The target is a Tat pathway signal sequence domain protein from Cohaesibacter: MRTLIFSTVVSCLTLIQPALAQQGGSLDLELNNSVQHDGVCRLSFMVRNGLTVPVKDVGLEVVLLNKDGLAQDFMMLRTGELIKGKRRVRQFDLPDVSCGDIGEILINDVADCQGEGLSPANCLAVLSASSRTSIKLGL

The starting design is a 73-residue minibinder: EDFMDEIMDLVIEQLKDVTDAEEFAKKANEIAKEYKKKNGEPPLRFAFPPDEMSAEETLDFVKRFREHRKAKQ

This is the structural model for those sequences.
């Protein structure tokens, strides 16, 4: 009596992962500090270019959310030049803002990303956001 | 939103001859404040790094930002 156990092995030919890390790196944006000076909130961002190319500028649409999560202010933020592999601190003064009233800074869009092979879309895909302060920095 | 596009269009038109980068940034934020007073929209702020870009480069940035938003519509 023949007992044939057929194990059907479905050969999955190669899953080519199309989403290998594009450049092999990231753009890192960290809210490093917030300091209140009278009616001005000074925000300090640590920006790191972890990409393989220089970045001439990154333009961000940013929204300031209060502690209840409600949108208060829209902001066009530009980073300026980011040398490959370098970190830089960028400071922005927000007149008529109390740092204590900000719950979160939301990166709503990447509107510009200048460098060889860079676009708003591929820069957004490699953007990383974090905060060392009580104010959240979100994507 | 439409208020951001309108403010950017005002900046592009009114500040095209401004040659000092600090003056450009100040006047752009003044335009946004005046727009808010008249229309009651959430304020728009222009956060430019000091001393790194000319007024011409900053104007070009506002133009590119505006074009990006237009392409998304």
């Amino acid at each position: 009596m023949r007992t044939l156990i057929f194990s059907t092995v479905v050969s999955c030919l190669t899953l080519i992962q199309p989403a290998l890390a594009q450049q092999g790196g990231s753009l890192d944006l960290e809210l490093n500090n917030s300091v209140q000076h009278d009616g001005v909130c000074r925000l300090s961002f640590m920006v790191r270019n972890g990409l393989t190319v220089p970045v001439k500028d990154v333009g961000l649409e940013v929204v300031l959310l209060n502690k209840d999560g409600l949108a208060q202010d829209f902001m066009m933020l530009r980073t300026g030049e980011l040398i490959k592999g370098k970190r830089r601190v960028r400071q922005f003064d927000l007149p008529d803002v109390s740092c204590g009233d900000i719950g979160e800074i939301l990166i709503n869009d990447v509107a510009d990303c200048q460098g060889e092979g860079l676009s708003p879309a591929n820069c957004l895909a490699v953007l990383s956001a974090s905060s060392r302060t009580s104010i959240k920095l979100g994507l | 939103e439409d208020f951001m596009d309108e403010i950017m269009d005002l900046v592009i038109e009114q500040l095209k001859d401004v040659t000092d980068a600090e003056e450009f940034a100040k006047k752009a934020n003044e335009i946004a404040k005046e727009y808010k007073k008249k229309n009651g929209e959430p304020p728009l702020r222009f956060a430019f790094p000091p001393d790194e870009m000319s007024a011409e480069e900053t104007l070009d940035f506002v133009k590119r930002f505006r074009e990006h938003r237009k392409a998304k519509q």

The site centres on a target strand running through F74, M75, M76 and R78. The binder pairs its own strand, residues 44 to 47, with this backbone. Its first helix rests against target F74 and M76, while its third covers target L60, M76 and A111 and forms salt bridges to nearby acidic residues. All structures and binding outcomes here are computed, and none is measured.

## Variant 1: L44H

Binder strand residue L44, which touches target F74, M75 and M76, becomes histidine. In prediction, the variant looks like a worse binder than the running best, here the starting design. H44 reaches target A71, the strand pairing shifts, and the first helix loses contacts. Leucine probably helps hold the strand in register.

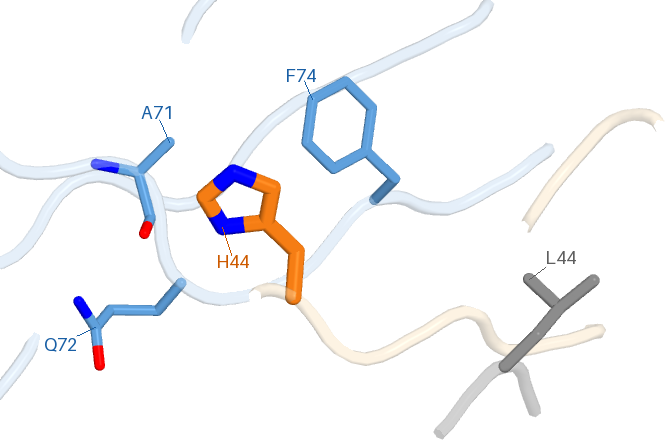
L44H near target A71, Q72 and F74, with the old binder overlaid on the new pose (old side chain gray, new orange, target residues blue). These views use one predicted model apiece and draw its polar contacts as dashes; some don't hold up in repeat predictions, and the text doesn't count them.

## Variant 2: E52A and R64K

Binder loop residue E52 forms salt bridges with target R88 and R90, as third-helix R64 does with target D112. Against the running best, the variant is at a predicted disadvantage. These bridges disappear and K64 only grazes the target, but neither substitution can be blamed separately.

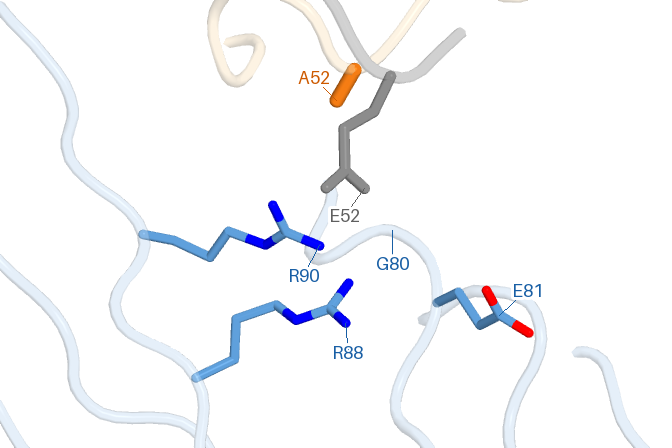
E52A near target R88 and R90.

## Variant 3: L44N and M53A

Binder L44 lies against target F74 through M76, and loop residue M53 against target R78. The modelled complex bearing L44N and M53A is likely looser than with the running best. Both new side chains make scant contact, and binder F3 and P42 leave target F74, suggesting lost hydrophobic burial.

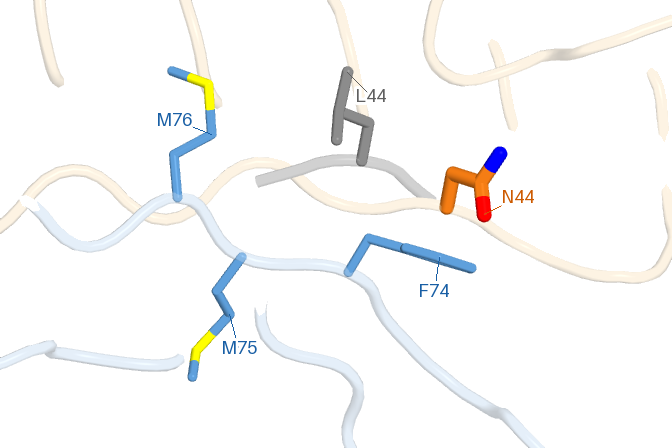
L44N near target F74, M75 and M76.

## Variant 4: F48I and F65R

Binder loop residue F48 skims target R78 and F92, while third-helix F65 sits among target L60, E61, M76 and A111. The F48I and F65R variant is predicted to bind far worse than the running best. It cannot be placed reliably on the target, so contacts offer no explanation.

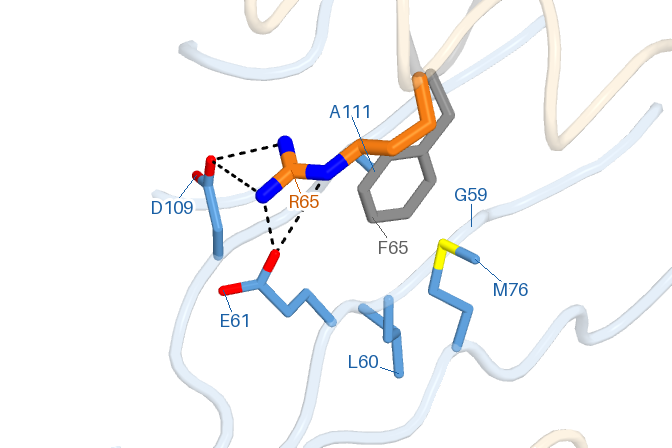
F65R with target L60, E61, M76 and A111.

## Variant 5: F48L

Binder F48, in light contact with target R78 and F92, now changes alone. The predicted advantage goes to the running best. L48 only brushes target F92, and binder L44 and A47 lose target M75. The ring may support the neighbouring strand indirectly.

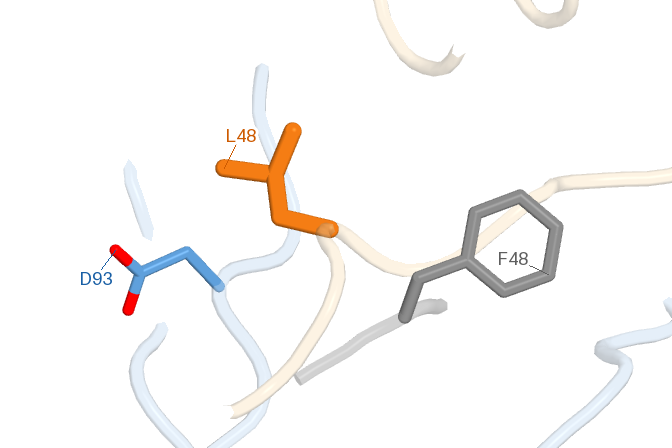
F48L near target D93, with the old binder overlaid on the new pose.

## Variant 6: A47L and E57D

Binder strand residue A47 touches target M75 and F92, while third-helix E57 hardly reaches target R78. The modelled complex bearing A47L and E57D is likely far tighter than with the running best. L47 keeps the backbone hydrogen bonds and adds target L77 and L94, whereas binder D57 stays peripheral. Filling a hydrophobic hollow is the likely reason, though neither substitution is isolated. Both carry forward.

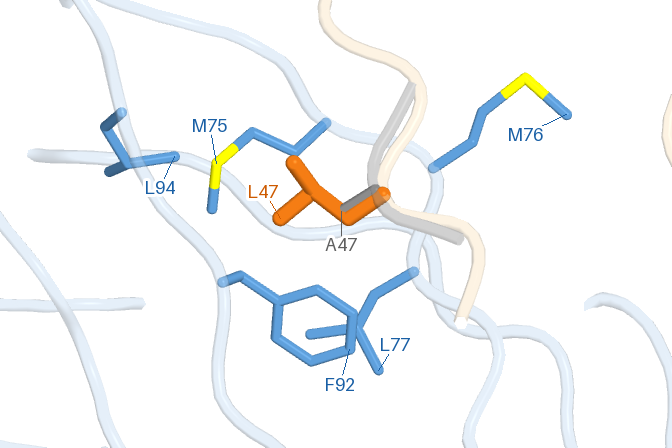
A47L among target M75, L77, F92 and L94.

## Variant 7: F65H

Histidine replaces binder F65, which covers target L60, E61, M76 and A111. In prediction, the variant looks like a worse binder than the running best. H65 retains all of these but L60, and its polar ring probably suits this largely nonpolar patch less well.

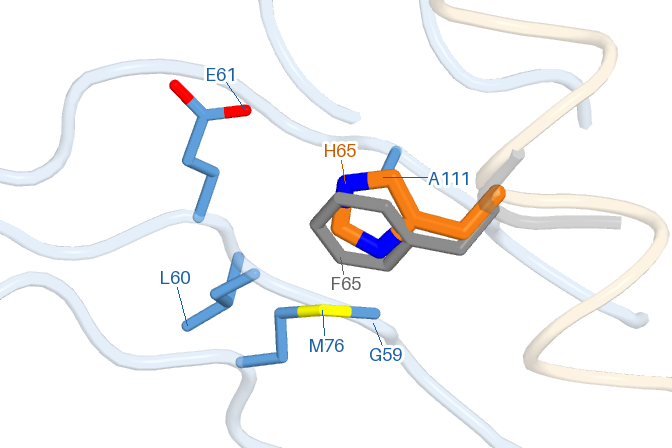
F65H near target L60, E61, M76 and A111.

## Variant 8: F48E and R64I

Binder F48 now leans on target R78, and binder R64 pairs with target D112. Against F48E and R64I, the running best holds a large predicted advantage. E48 finds no lasting contact, and I64 touches D112 without a salt bridge. Either loss could contribute.

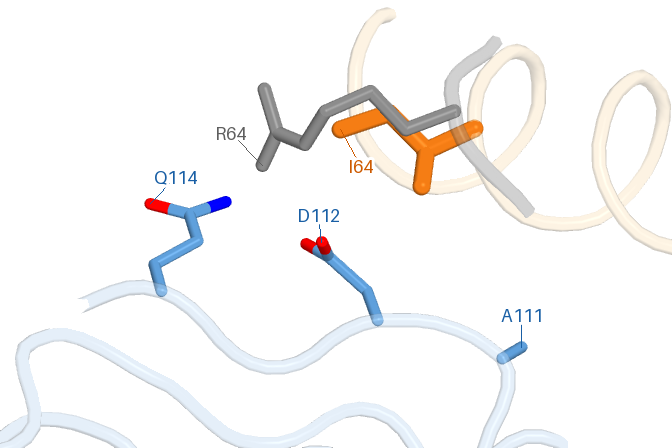
R64I near target A111, D112 and Q114.

## Variant 9: F3L and L44F

Binder F3, in the first helix, touches target F74, and binder L44 touches target F74 and M75. The complex bearing F3L and L44F is predicted to be far looser than with the running best. F44 adds target M76, but L3 disengages. A weakened helix contact or a crowded strand may be responsible.

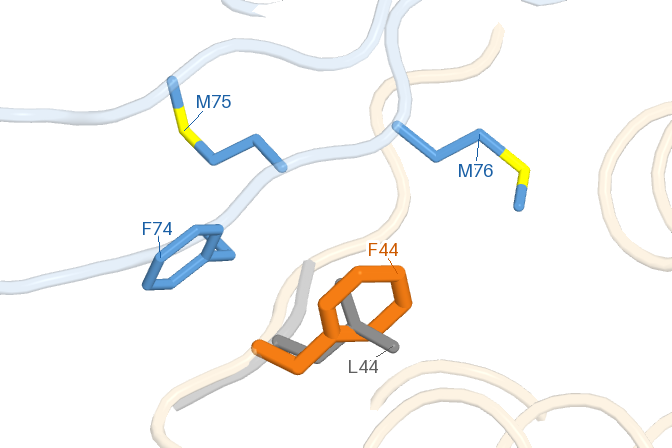
L44F near target F74, M75 and M76.

## Variant 10: P49Q

Binder loop residue P49, resting against target R78 and R90, becomes glutamine. In prediction, the variant looks like a better binder than the running best. Q49 hydrogen-bonds to target R90 and the R78 backbone and touches T79, while binder D57 gains a salt bridge to target R78. The long amide probably helps by donating hydrogen bonds, which proline cannot do. P49Q carries forward.

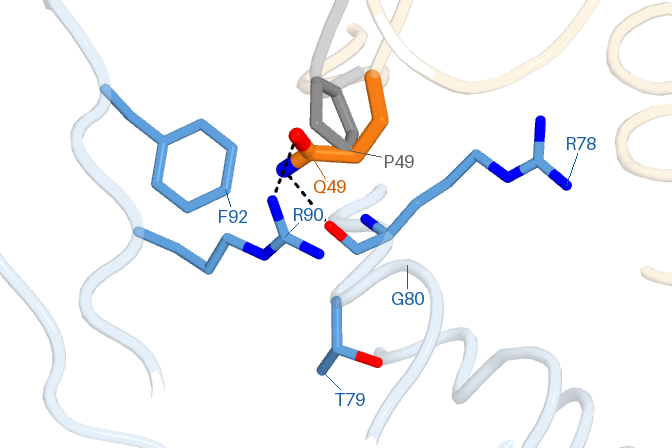
P49Q near target R78, T79 and R90.

## Variant 11: F65H

With Q49 in place, binder F65 still covers target L60, E61, M76 and A111, and again becomes histidine. Predicted binding favors the running best. H65 loses L60, and binder L47 and Q49 lose hydrogen bonds to the target R78 backbone. Polarity again seems unwelcome here.

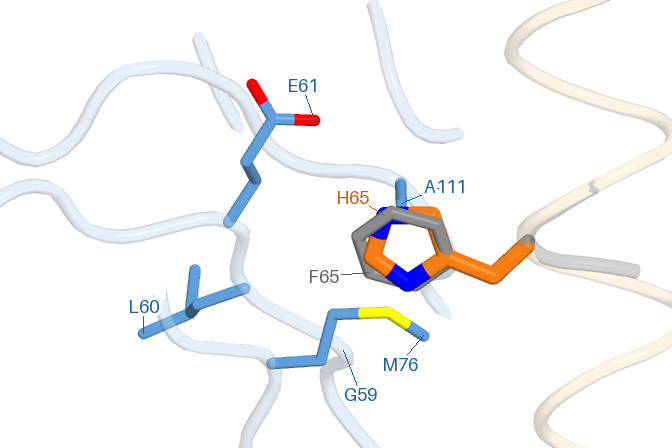
F65H beside target L60, M76 and A111.

## Variant 12: F3K and F61V

Binder F3 meets target F74, and third-helix F61 meets target G59 and R78. The modelled complex bearing F3K and F61V is likely far looser than with the running best. V61 keeps only R78, while binder K3 and P42 both leave F74. Uncovering that ring may be costly, but the two effects cannot be separated.

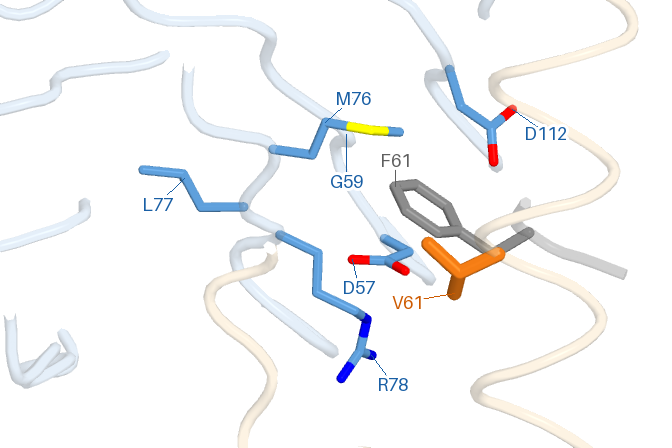
F61V near target G59, M76 and R78.

## Variant 13: P42A

Binder P42, in the loop before the strand, touches target F74. The P42A variant is predicted to bind worse than the running best. A42 only grazes target Q72 and F74, and hydrogen bonds to the target R78 backbone disappear. Proline's rigidity may help position the whole strand.

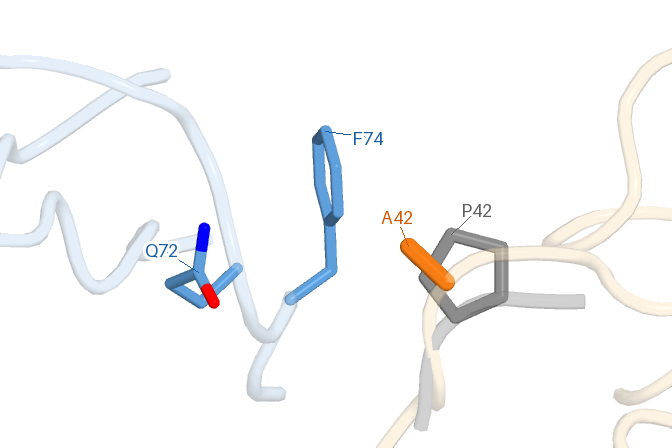
P42A near target Q72 and F74.

## Variant 14: Q49N and D57E

Binder Q49 hydrogen-bonds to target R78 and R90, and binder D57 forms salt bridges with target K56 and R78. The predicted advantage lies heavily with the running best. N49 makes only faint contact, and E57 makes no stable one. Both substitutions preserve the functional group, suggesting that length matters at one or both positions.

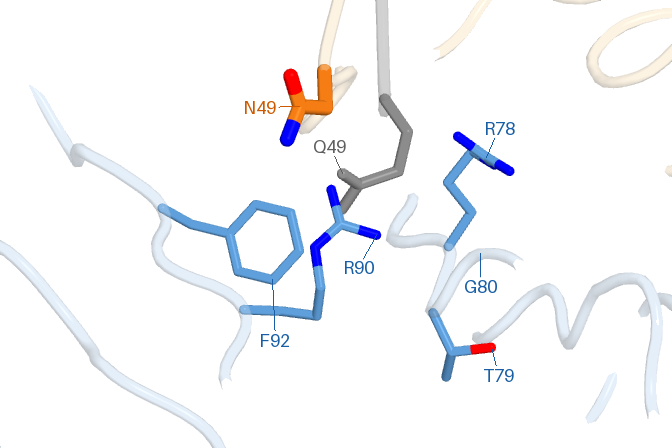
Q49N near target R78, T79 and R90.

## Variant 15: P43L and F61A

Binder loop residue P43 touches target D73 and bonds to the F74 backbone, while binder F61 lies against target G59 and R78. The modelled complex bearing P43L and F61A is likely tighter than with the running best. L43 keeps its backbone bond, the A61 backbone hydrogen-bonds to R78, and binder R45 and F48 gain target L94 and M76, respectively. The pair may let the binder settle more closely along the strand. Both carry forward.

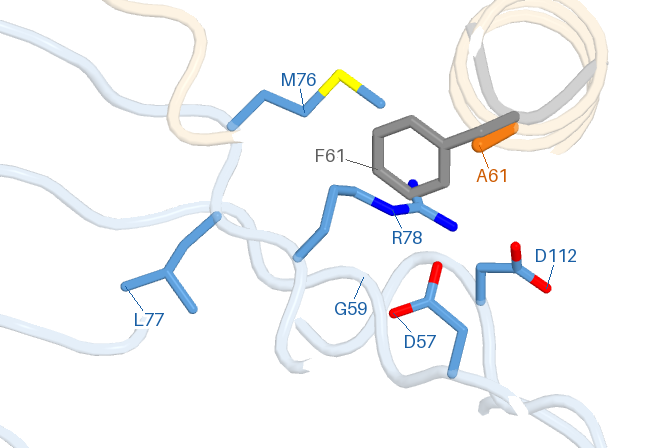
F61A near target G59, M76 and R78.

## Variant 16: L44A and F65R

Binder L44 touches target F74 and M75, and binder F65 covers the patch around target M76. In prediction, the L44A and F65R variant looks like a far worse binder than the running best. A44 scarcely reaches F74, and R65 retains only target M76 and A111. Lost burial and a charge on nonpolar surface are both plausible causes.

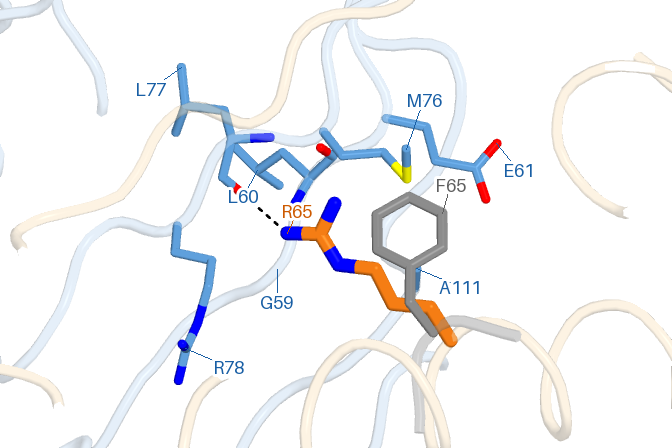
F65R near target L60, E61, M76 and A111.

## Variant 17: Q49H and E52M

Binder Q49 bonds to the target R78 backbone, and binder E52 pairs with target R88 and R90. Against Q49H and E52M, the running best has the predicted advantage. H49 only skims target R90 through F92, and M52 finds no steady partner. The loop probably suffers from losing its polar attachments.

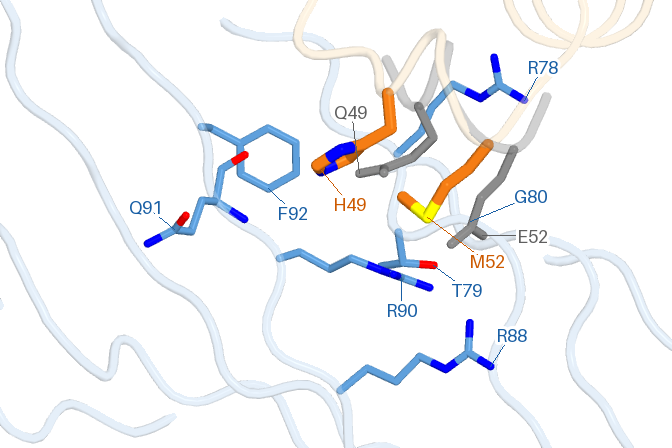
Q49H and E52M near target R78, R88 and R90.

## Variant 18: L47Y and F48E

Binder L47 nestles among target M75, L77, F92 and L94, and binder F48 touches target M76 and R78. The complex bearing L47Y and F48E is expected to be far looser than with the running best. Y47 loses L94 and its backbone pairing, E48 bonds to the target D93 backbone, and binder Q49 loses contacts. Tyrosine's bulk, glutamate's charge or both may displace this segment.

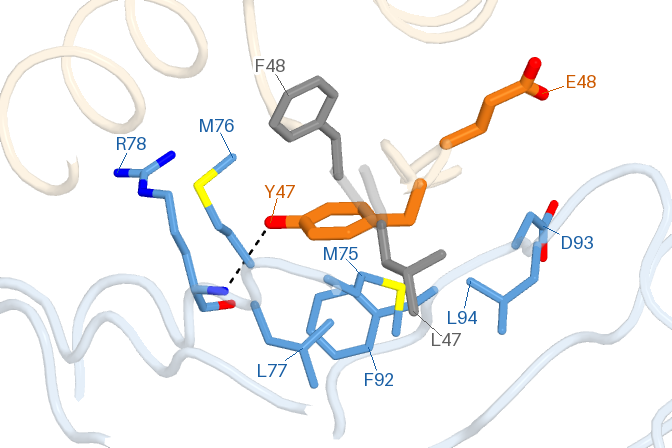
L47Y and F48E near target M75, F92 and D93, with the old binder overlaid on the new pose.

## Variant 19: E52S and F65M

Binder E52 pairs with target R88 and R90, and binder F65 covers target L60, E61, M76 and A111. In prediction, the E52S and F65M variant looks neither better nor worse than the running best. S52 loses the salt bridges, and M65 keeps M76 and A111. Unless the effects offset each other, those bridges are dispensable and methionine is an adequate nonpolar substitute. Neither substitution is kept.

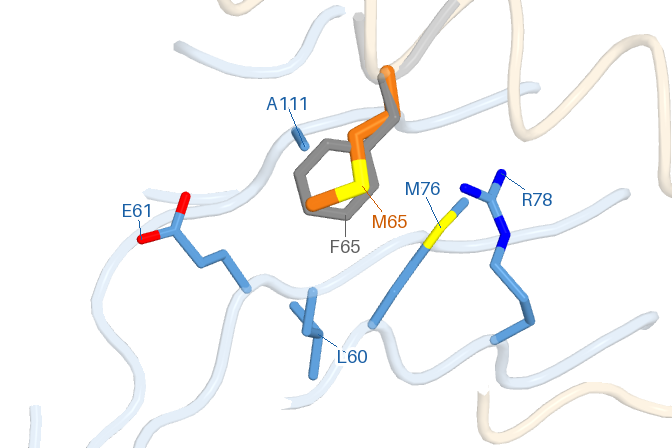
F65M near target L60, E61, M76 and A111.

## The final design

The overall best is variant 15, which carries P43L, A47L, P49Q, E57D and F61A and is predicted to bind far better than the start: EDFMDEIMDLVIEQLKDVTDAEEFAKKANEIAKEYKKKNGEPLLRFLFQPDEMSAEDTLDAVKRFREHRKAKQ

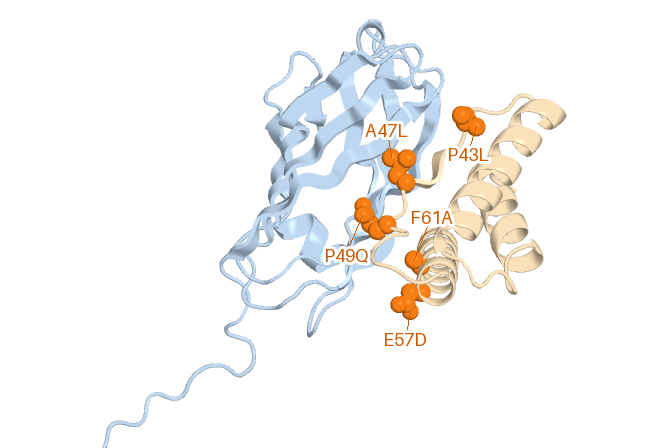
The final complex, with the target pale blue, the binder pale orange and side chains that differ from the start as orange spheres.

The predictions favor a binder whose residues 43 to 47 pair with the backbone of target F74, M76 and R78. Leucine at binder position 47 suits the hollow lined by target M75, L77, F92 and L94, and glutamine at binder position 49 reaches the target R78 backbone. Binder F3, P42 and L44 cover target F74, while binder F48 and a nonpolar residue at 65 cover target M76. Binder L43, L47, D57 and A61 are favored only as members of pairs. Among the salt bridges, binder R64 to target D112 seems more worth keeping than those of binder E52, though neither position is changed alone.

The predictions disfavor polar residues at binder positions 44 and 65 and the replacement of P42 or F48. Paired substitutions also caution against tyrosine at 47, asparagine or histidine at 49, and the loss of binder F3.